# Fitting a nanobody to a NIPSNAP family protein

A tryptophan, with its broad, flat ring system, sits in a loop of our target, a NIPSNAP family protein from the Terrabacteria group. Helical residues lie to one side of it and strands to the other. Every structure and every effect on binding described here was computed, and none was measured.

Target sequence: MVYELRVYRCMPGRKADVLTRFRDHTMGFFRKHGIHVVGFWETAVGELDELTYITRYESWEDREKKWGAFQADPEWHRVREKSHERGWLVEHIRTALLTATDFSPKV

Starting nanobody: QVQLVESGGGVVQPGRSLRLSCAASGSISSIITMGWYRQAPGKQRELVASIFVGNGYTNYADSVKGRFTISRDNSKNTMYLQMNSLKPEDTAVYYCYAYVTLRGGGGWETERAYWGQGTQVTVSS

This is the structural model for those sequences.
Amino acid sequence: MVYELRVYRCMPGRKADVLTRFRDHTMGFFRKHGIHVVGFWETAVGELDELTYITRYESWEDREKKWGAFQADPEWHRVREKSHERGWLVEHIRTALLTATDFSPKV
Amino acid sequence: QVQLVESGGGVVQPGRSLRLSCAASGSISSIITMGWYRQAPGKQRELVASIFVGNGYTNYADSVKGRFTISRDNSKNTMYLQMNSLKPEDTAVYYCYAYVTLRGGGGWETERAYWGQGTQVTVSS
């Protein structure tokens, strides 16, 4: 099992739009492409324009296959580009690939 | 650093053509998407065209379908927008963008968009 941490820095005033795109669209594409989500979090104290989530994959190869298919999906590309018609949503995304410690609870 | 250099804007009469280009340079791990946005005075910035680098999939705003063509030259890391049958409503500042991955400080991967400075396109008689 490998995990990917993704931390979105949203453009000022655009966080609600980012959340709506996840709720209404991105989660559906994750299900379509077999991408398991561990969870989504908002920063309660700290940098408030952030959305954080973790995905899980069987392996590096599984991640490349599933995430690659998701990124290449023409329907997702249309949704993503349409969401930017009133300006860009996300300033940047930081990512890290993680492996669990032997004491980590199963997630 | 990533830089985008635009060229090809200008003043033309209705019905004429222009070709915009955008060259990307700098420390880029990979390019995910490149494209064009435009903004007319008093209006929101809108997508014109984009190309997904992985499979070449293109997307166009309805207002430009059939008139504009986006293309990319992988050997020069350059994107083009061929704009045919130009109309006064195409008058805007055109911005190229590239959505890329970078190796961030401390070992983080970073996904980010970079924008060109904009090039003016004016269509009037």

Numbering runs sequentially along each chain, rather than following an antibody scheme. That tryptophan is the target's W88, and the nanobody surrounded it with Y37, Y97, Y99, A113 and W115. The nanobody's CDR2 faced the helical stretch from Q71 to E81, while its CDR3 ran along the target strand from E91 to A96.

Each step altered the running best nanobody and was compared with it.

## 1. E111T

We began in CDR3, where E111 formed a salt bridge with the target's R6 and a backbone hydrogen bond with its I93. With threonine there, the design was less likely to bind, by the model, and we kept the starting sequence.

No reliable binding arrangement emerged. Threonine is short and neutral, so losing the charge pair with R6 was a plausible cause.

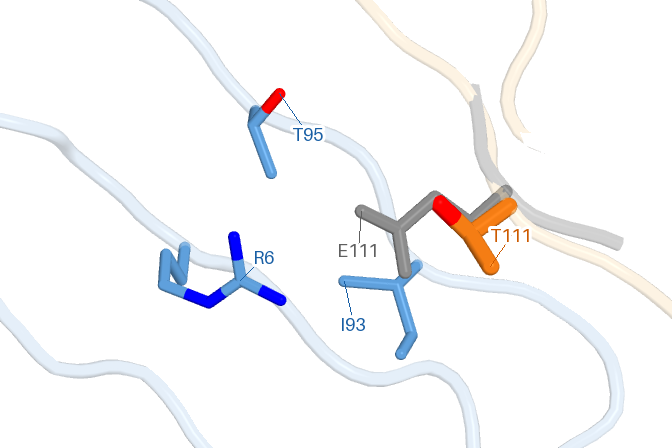
E111T near target R6, I93 and T95, with the old side chain in gray, the new one in orange and target residues in blue. Here and below, any dashes link polar atoms that lie close in one sampled model; the text goes by what most predictions agree on, which may be fewer bonds.

## 2. F52Y + E109I

In CDR2, F52 lay against the target's Q71, A72 and H77. In CDR3, E109 hydrogen-bonded through its backbone to target T95. The modelled interface improved, and this pair became part of the running best.

Both new residues kept their predecessors' contacts, although the nanobody's N55 lost its hydrogen bond to the backbone of target A72. The contacts did not explain the gain, and neither substitution could be credited alone.

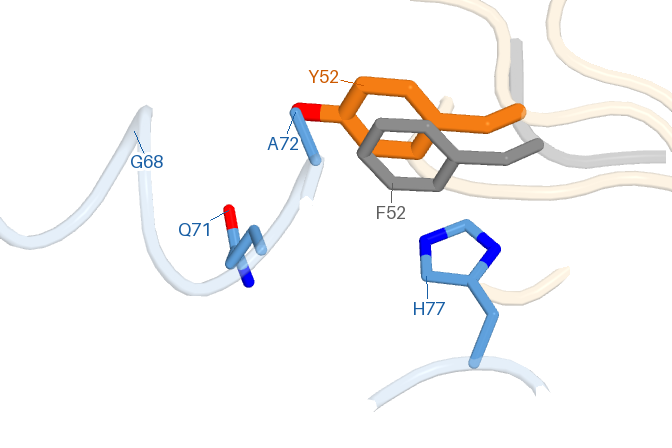
F52Y beside target G68, Q71, A72 and H77.

## 3. Y52D + Y97R

Next came Y52, resting on target Q71, A72 and H77, and CDR3's Y97, resting on target W88. The modelled interaction got much weaker, and both tyrosines stayed.

The variant had no dependable placement on the target. Trading aromatic rings for charges probably removed packing in both regions, though we could not apportion the damage.

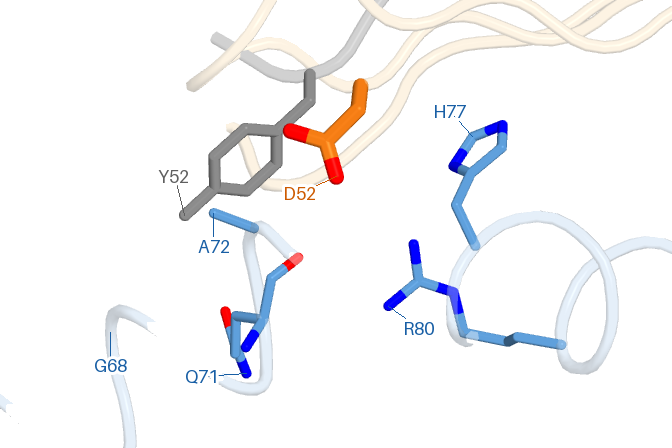
Y52D beside target G68, Q71, A72, H77 and R80.

## 4. Y57R

Y57, in CDR2, leaned on the target's P74. The arginine variant was expected to be a far weaker binder and was set aside.

R57 only grazed target E81, and the nanobody shifted. Some contacts appeared, but its Y52 left target H77, its L47 left E81, and its W108 left L5. A long, positively charged side chain apparently fitted poorly beside P74.

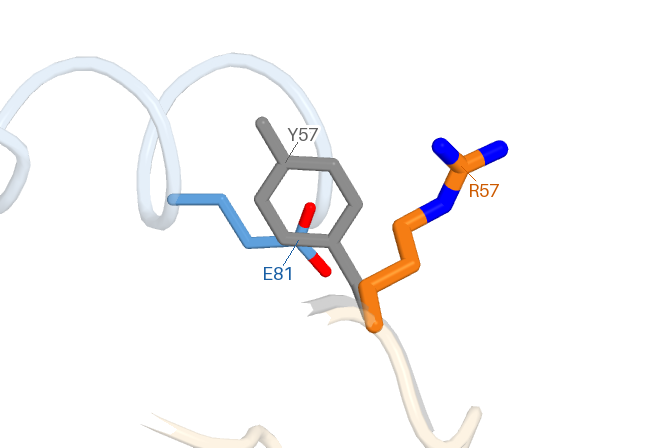
Y57R and target E81, with the old binder laid onto the new pose.

## 5. Y97H

This time the nanobody's Y97, which lay against target W88, was changed alone. The modelled interface deteriorated, so tyrosine remained.

Histidine still touched W88. Its smaller, more polar ring probably covered the tryptophan less well.

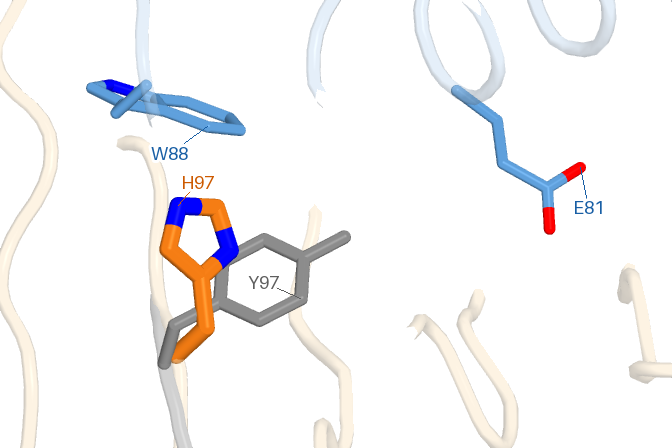
Y97H near target E81 and W88.

## 6. T110I

T110, in the strand-facing part of CDR3, sat against the target's H92. With isoleucine, the modelled interaction got stronger, and we carried the substitution forward.

I110 kept H92 and also reached R94. Alternate side chains on a strand point the same way, and the larger hydrocarbon group seemed to fill the space between the histidine ring and the arginine's carbon chain.

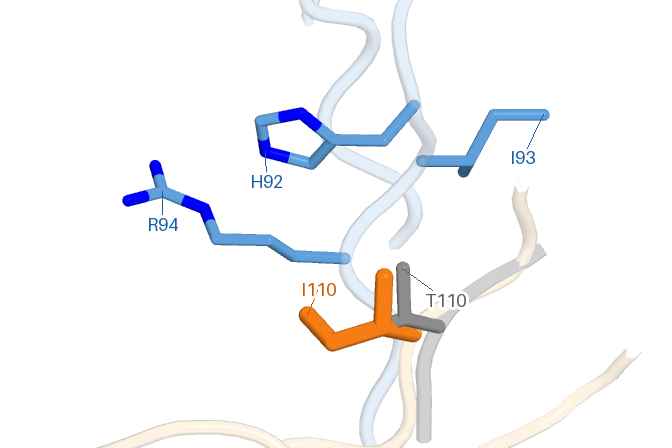
T110I alongside target H92, I93 and R94.

## 7. S50P

At the start of CDR2, S50 was by now hydrogen-bonded to target H77. The proline variant was more likely to bind, by the model, and became the running best.

P50 nestled against target E81. The nanobody's Y52 moved off Q71 and A72, but its framework gained contacts: Y37 hydrogen-bonded to the target's H84 backbone and touched G87, and L47 made a backbone hydrogen bond with E85. Proline's rigid ring may have seated the framework better against this end of the helix.

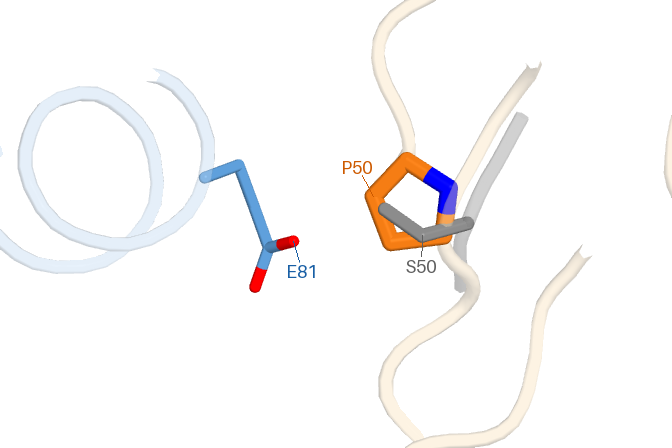
S50P and target E81, with the old binder laid onto the new pose.

## 8. A113Y

The small A113, late in CDR3, touched target W88. Tyrosine there gave a design expected to be a weaker binder, and we kept alanine.

Y113 retained W88 and added hydrogen bonds to target R80 and H84. Meanwhile, the nanobody's Y37 gained contact with W88 and its Y99 lost it. The extra bulk probably disturbed the packing around the tryptophan by more than the new bonds repaid.

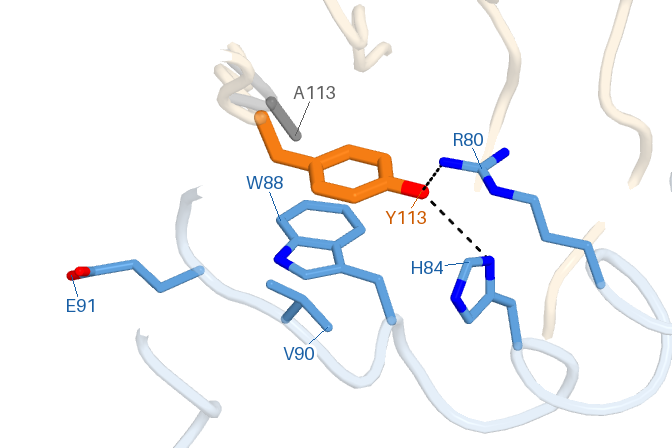
A113Y among target R80, H84, W88, V90 and E91.

## 9. P50G + N55I

In CDR2, P50 sat against target E81, and N55 was again hydrogen-bonded to the backbone of target A72. The modelled interface deteriorated sharply, and neither substitution was kept.

G50 made no lasting contact, and I55 touched A72 without the hydrogen bond. In the framework, Y37 lost its packing against target G87, and L47 against E85. Glycine's flexibility, the missing asparagine amide, or both could have been responsible.

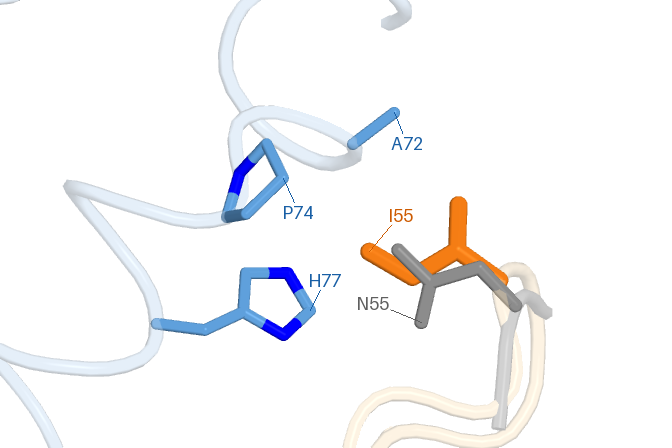
N55I near target A72, P74 and H77.

## 10. S29L + T33E + Y57Q

In CDR1, S29 had no regular partner, and T33 only brushed the target's R80 and W88. In CDR2, Y57 lay on target P74 and H77. The modelled interaction got stronger, and all three substitutions entered the running best.

L29 also had no regular partner. E33 formed a salt bridge with R80 and packed against W88, while Q57 kept the tyrosine's contacts and hydrogen-bonded to H77. The nanobody's Q44 reached target R86 and its N59 bonded to E81, though its Y52 lost a hydrogen bond to R80.

The salt bridge was an attractive explanation, but no substitution was isolated. Neutral glutamine did appear compatible with the spot where arginine had fared badly.

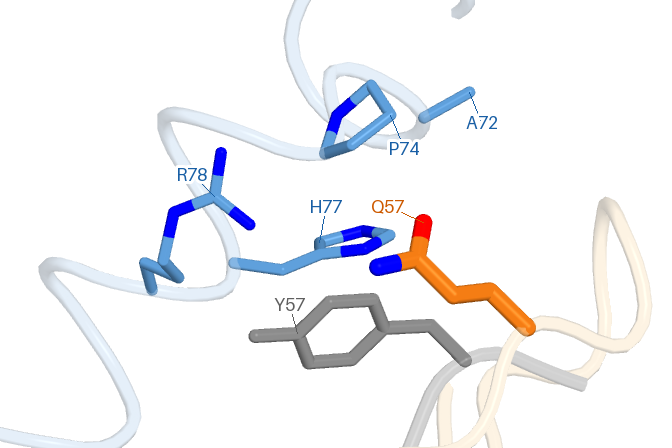
Y57Q beside target A72, P74, H77 and R78.

## 11. Y97R + I110V

Back in CDR3, Y97 rested on target W88, and I110 spanned target H92 and R94. By the model, this pair made the nanobody less likely to bind, so the running best stood.

R97 still touched W88, but V110, one carbon shorter than isoleucine, lost R94. The nanobody's Y37, Q44 and N59 also lost contacts. Either substitution could have contributed, given the earlier preferences for tyrosine at 97 and isoleucine at 110.

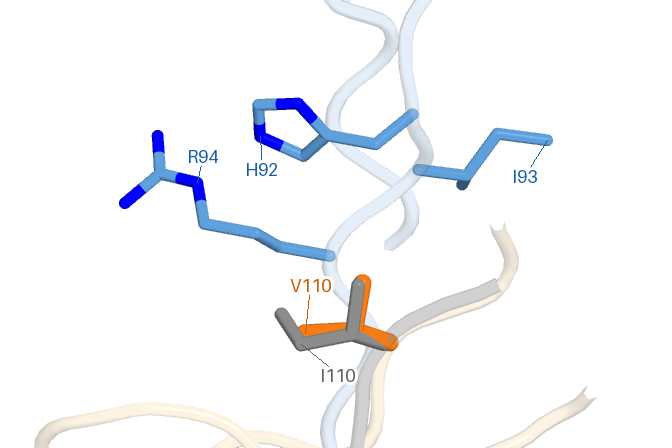
I110V alongside target H92, I93 and R94.

## 12. E33F + P50A

The nanobody's E33 paired with target R80 and touched W88, while its P50 lay against target E81. The modelled interaction became far weaker, and we retained both original residues.

F33 packed against H77 and R80 but could not form a salt bridge, and A50 had no persistent contact. Hydrogen bonds from the nanobody's Y37, Q44 and Y52 rearranged. Losing the charge pair and losing the proline ring were both plausible causes.

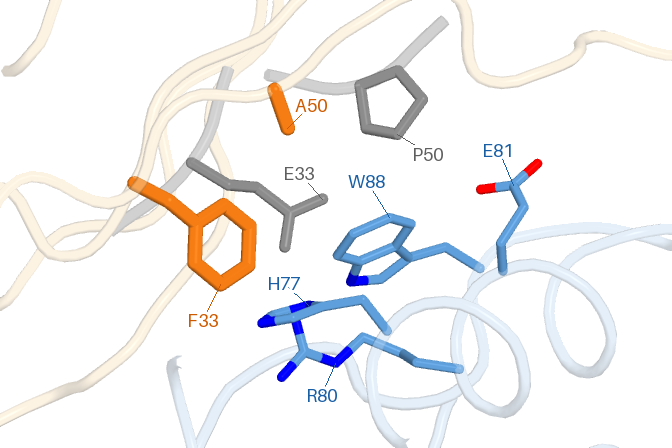
E33F + P50A near target H77, R80, E81 and W88.

## 13. I32V

I32, in CDR1, just skimmed the target's Q71. With valine, the modelled interface was essentially unchanged, and the running best kept isoleucine.

V32 skimmed Q71 too. At this edge of the site, one carbon apparently mattered little.

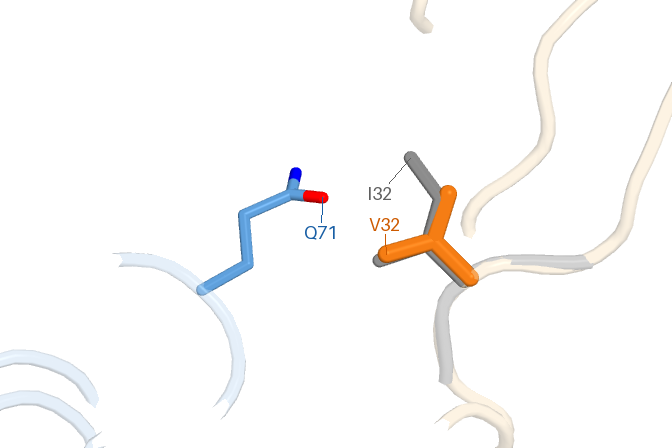
I32V near target Q71.

## 14. Y99R

Y99 was another CDR3 ring lying against target W88. With arginine in its place, the design was expected to be a weaker binder and was dropped.

R99 left W88, hydrogen-bonded to target Q71 and came close to the similarly charged R80. The nanobody shifted, rearranging the contacts of its Y37, Q44 and P50. Lost aromatic packing and charge repulsion probably both contributed.

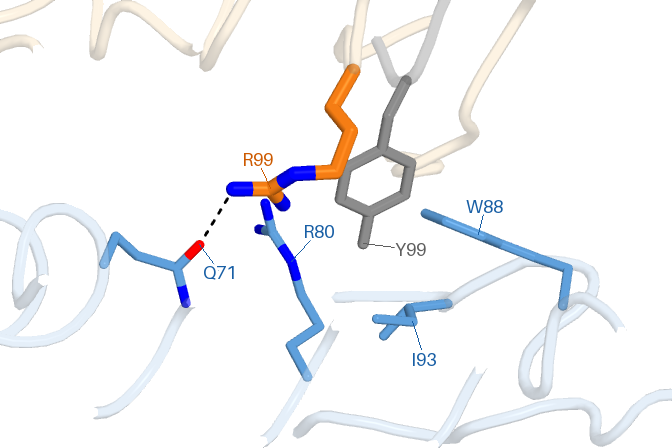
Y99R among target Q71, R80, W88 and I93.

## 15. I109S

CDR3's I109 held target T95 through its backbone. Serine left the modelled interaction about as strong as before, and isoleucine stayed.

S109 preserved the backbone-to-backbone bond, though another hydrogen bond to T95 and some contacts of the nanobody's Y37, Q44 and Q57 disappeared. Glutamate, isoleucine and serine had all supported the pairing, suggesting that the main chain did most of the work here.

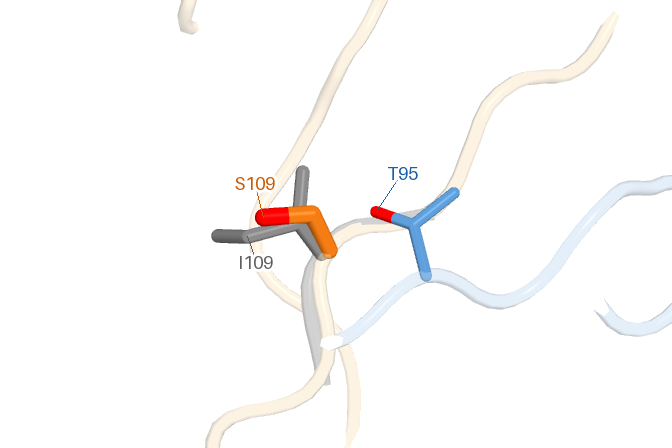
I109S beside target T95.

## 16. Y52S

The nanobody's Y52 now lay against target H77 and E81 and hydrogen-bonded to E81. The serine variant was much less likely to bind, by the model, so tyrosine was retained.

S52 made only glancing contact with target Q71, A72 and H77. The nanobody's P50 lost E81, and its E111 approached the negatively charged target E4. Serine offered a hydroxyl without the ring's reach or surface, which probably left the helix poorly covered.

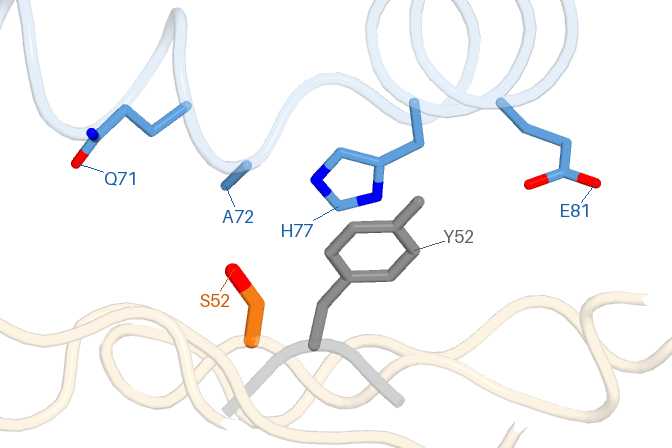
Y52S near target Q71, A72, H77 and E81.

## The final design and what the target wants

The overall best came from step 10 and carried S29L + T33E + S50P + F52Y + Y57Q + E109I + T110I. It was expected to be a far stronger binder than the start, and its interface was predicted with confidence.

Final nanobody: QVQLVESGGGVVQPGRSLRLSCAASGSILSIIEMGWYRQAPGKQRELVAPIYVGNGQTNYADSVKGRFTISRDNSKNTMYLQMNSLKPEDTAVYYCYAYVTLRGGGGWIIERAYWGQGTQVTVSS

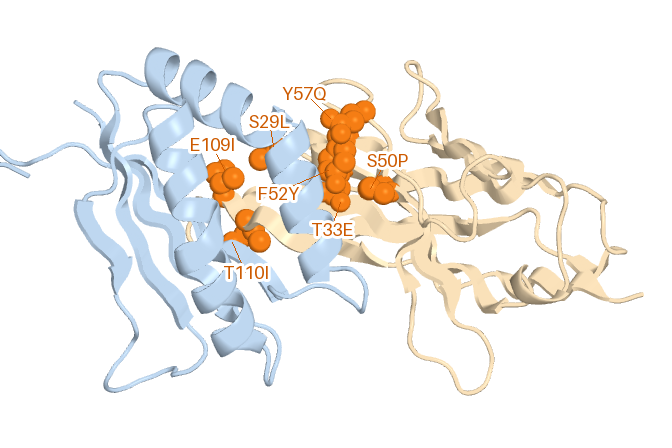
The whole final complex, with the target in pale blue, the binder in pale orange and side chains that differ from the start as orange spheres.

Around target W88, the predictions favored tyrosines at nanobody positions 97 and 99, with a small residue at 113. They argued against arginine in place of either ring, histidine at 97, and extra bulk at 113.

Along the target's strand, they favored backbone pairing through nanobody positions 109 and 111, an isoleucine at 110 spanning H92 and R94, and a glutamate at 111 facing R6. The nanobody's W108 and R112 also made contacts here, but were never varied.

Against the helix, the predictions favored proline at nanobody position 50 and an aromatic ring at 52. Glutamate at 33, opposite target R80, and glutamine at 57 belonged to the best design, although their support came only from combined substitutions. The changes to avoid were a small polar residue at 52 and arginine at 57, while positions 32 and 109 tolerated smaller side chains.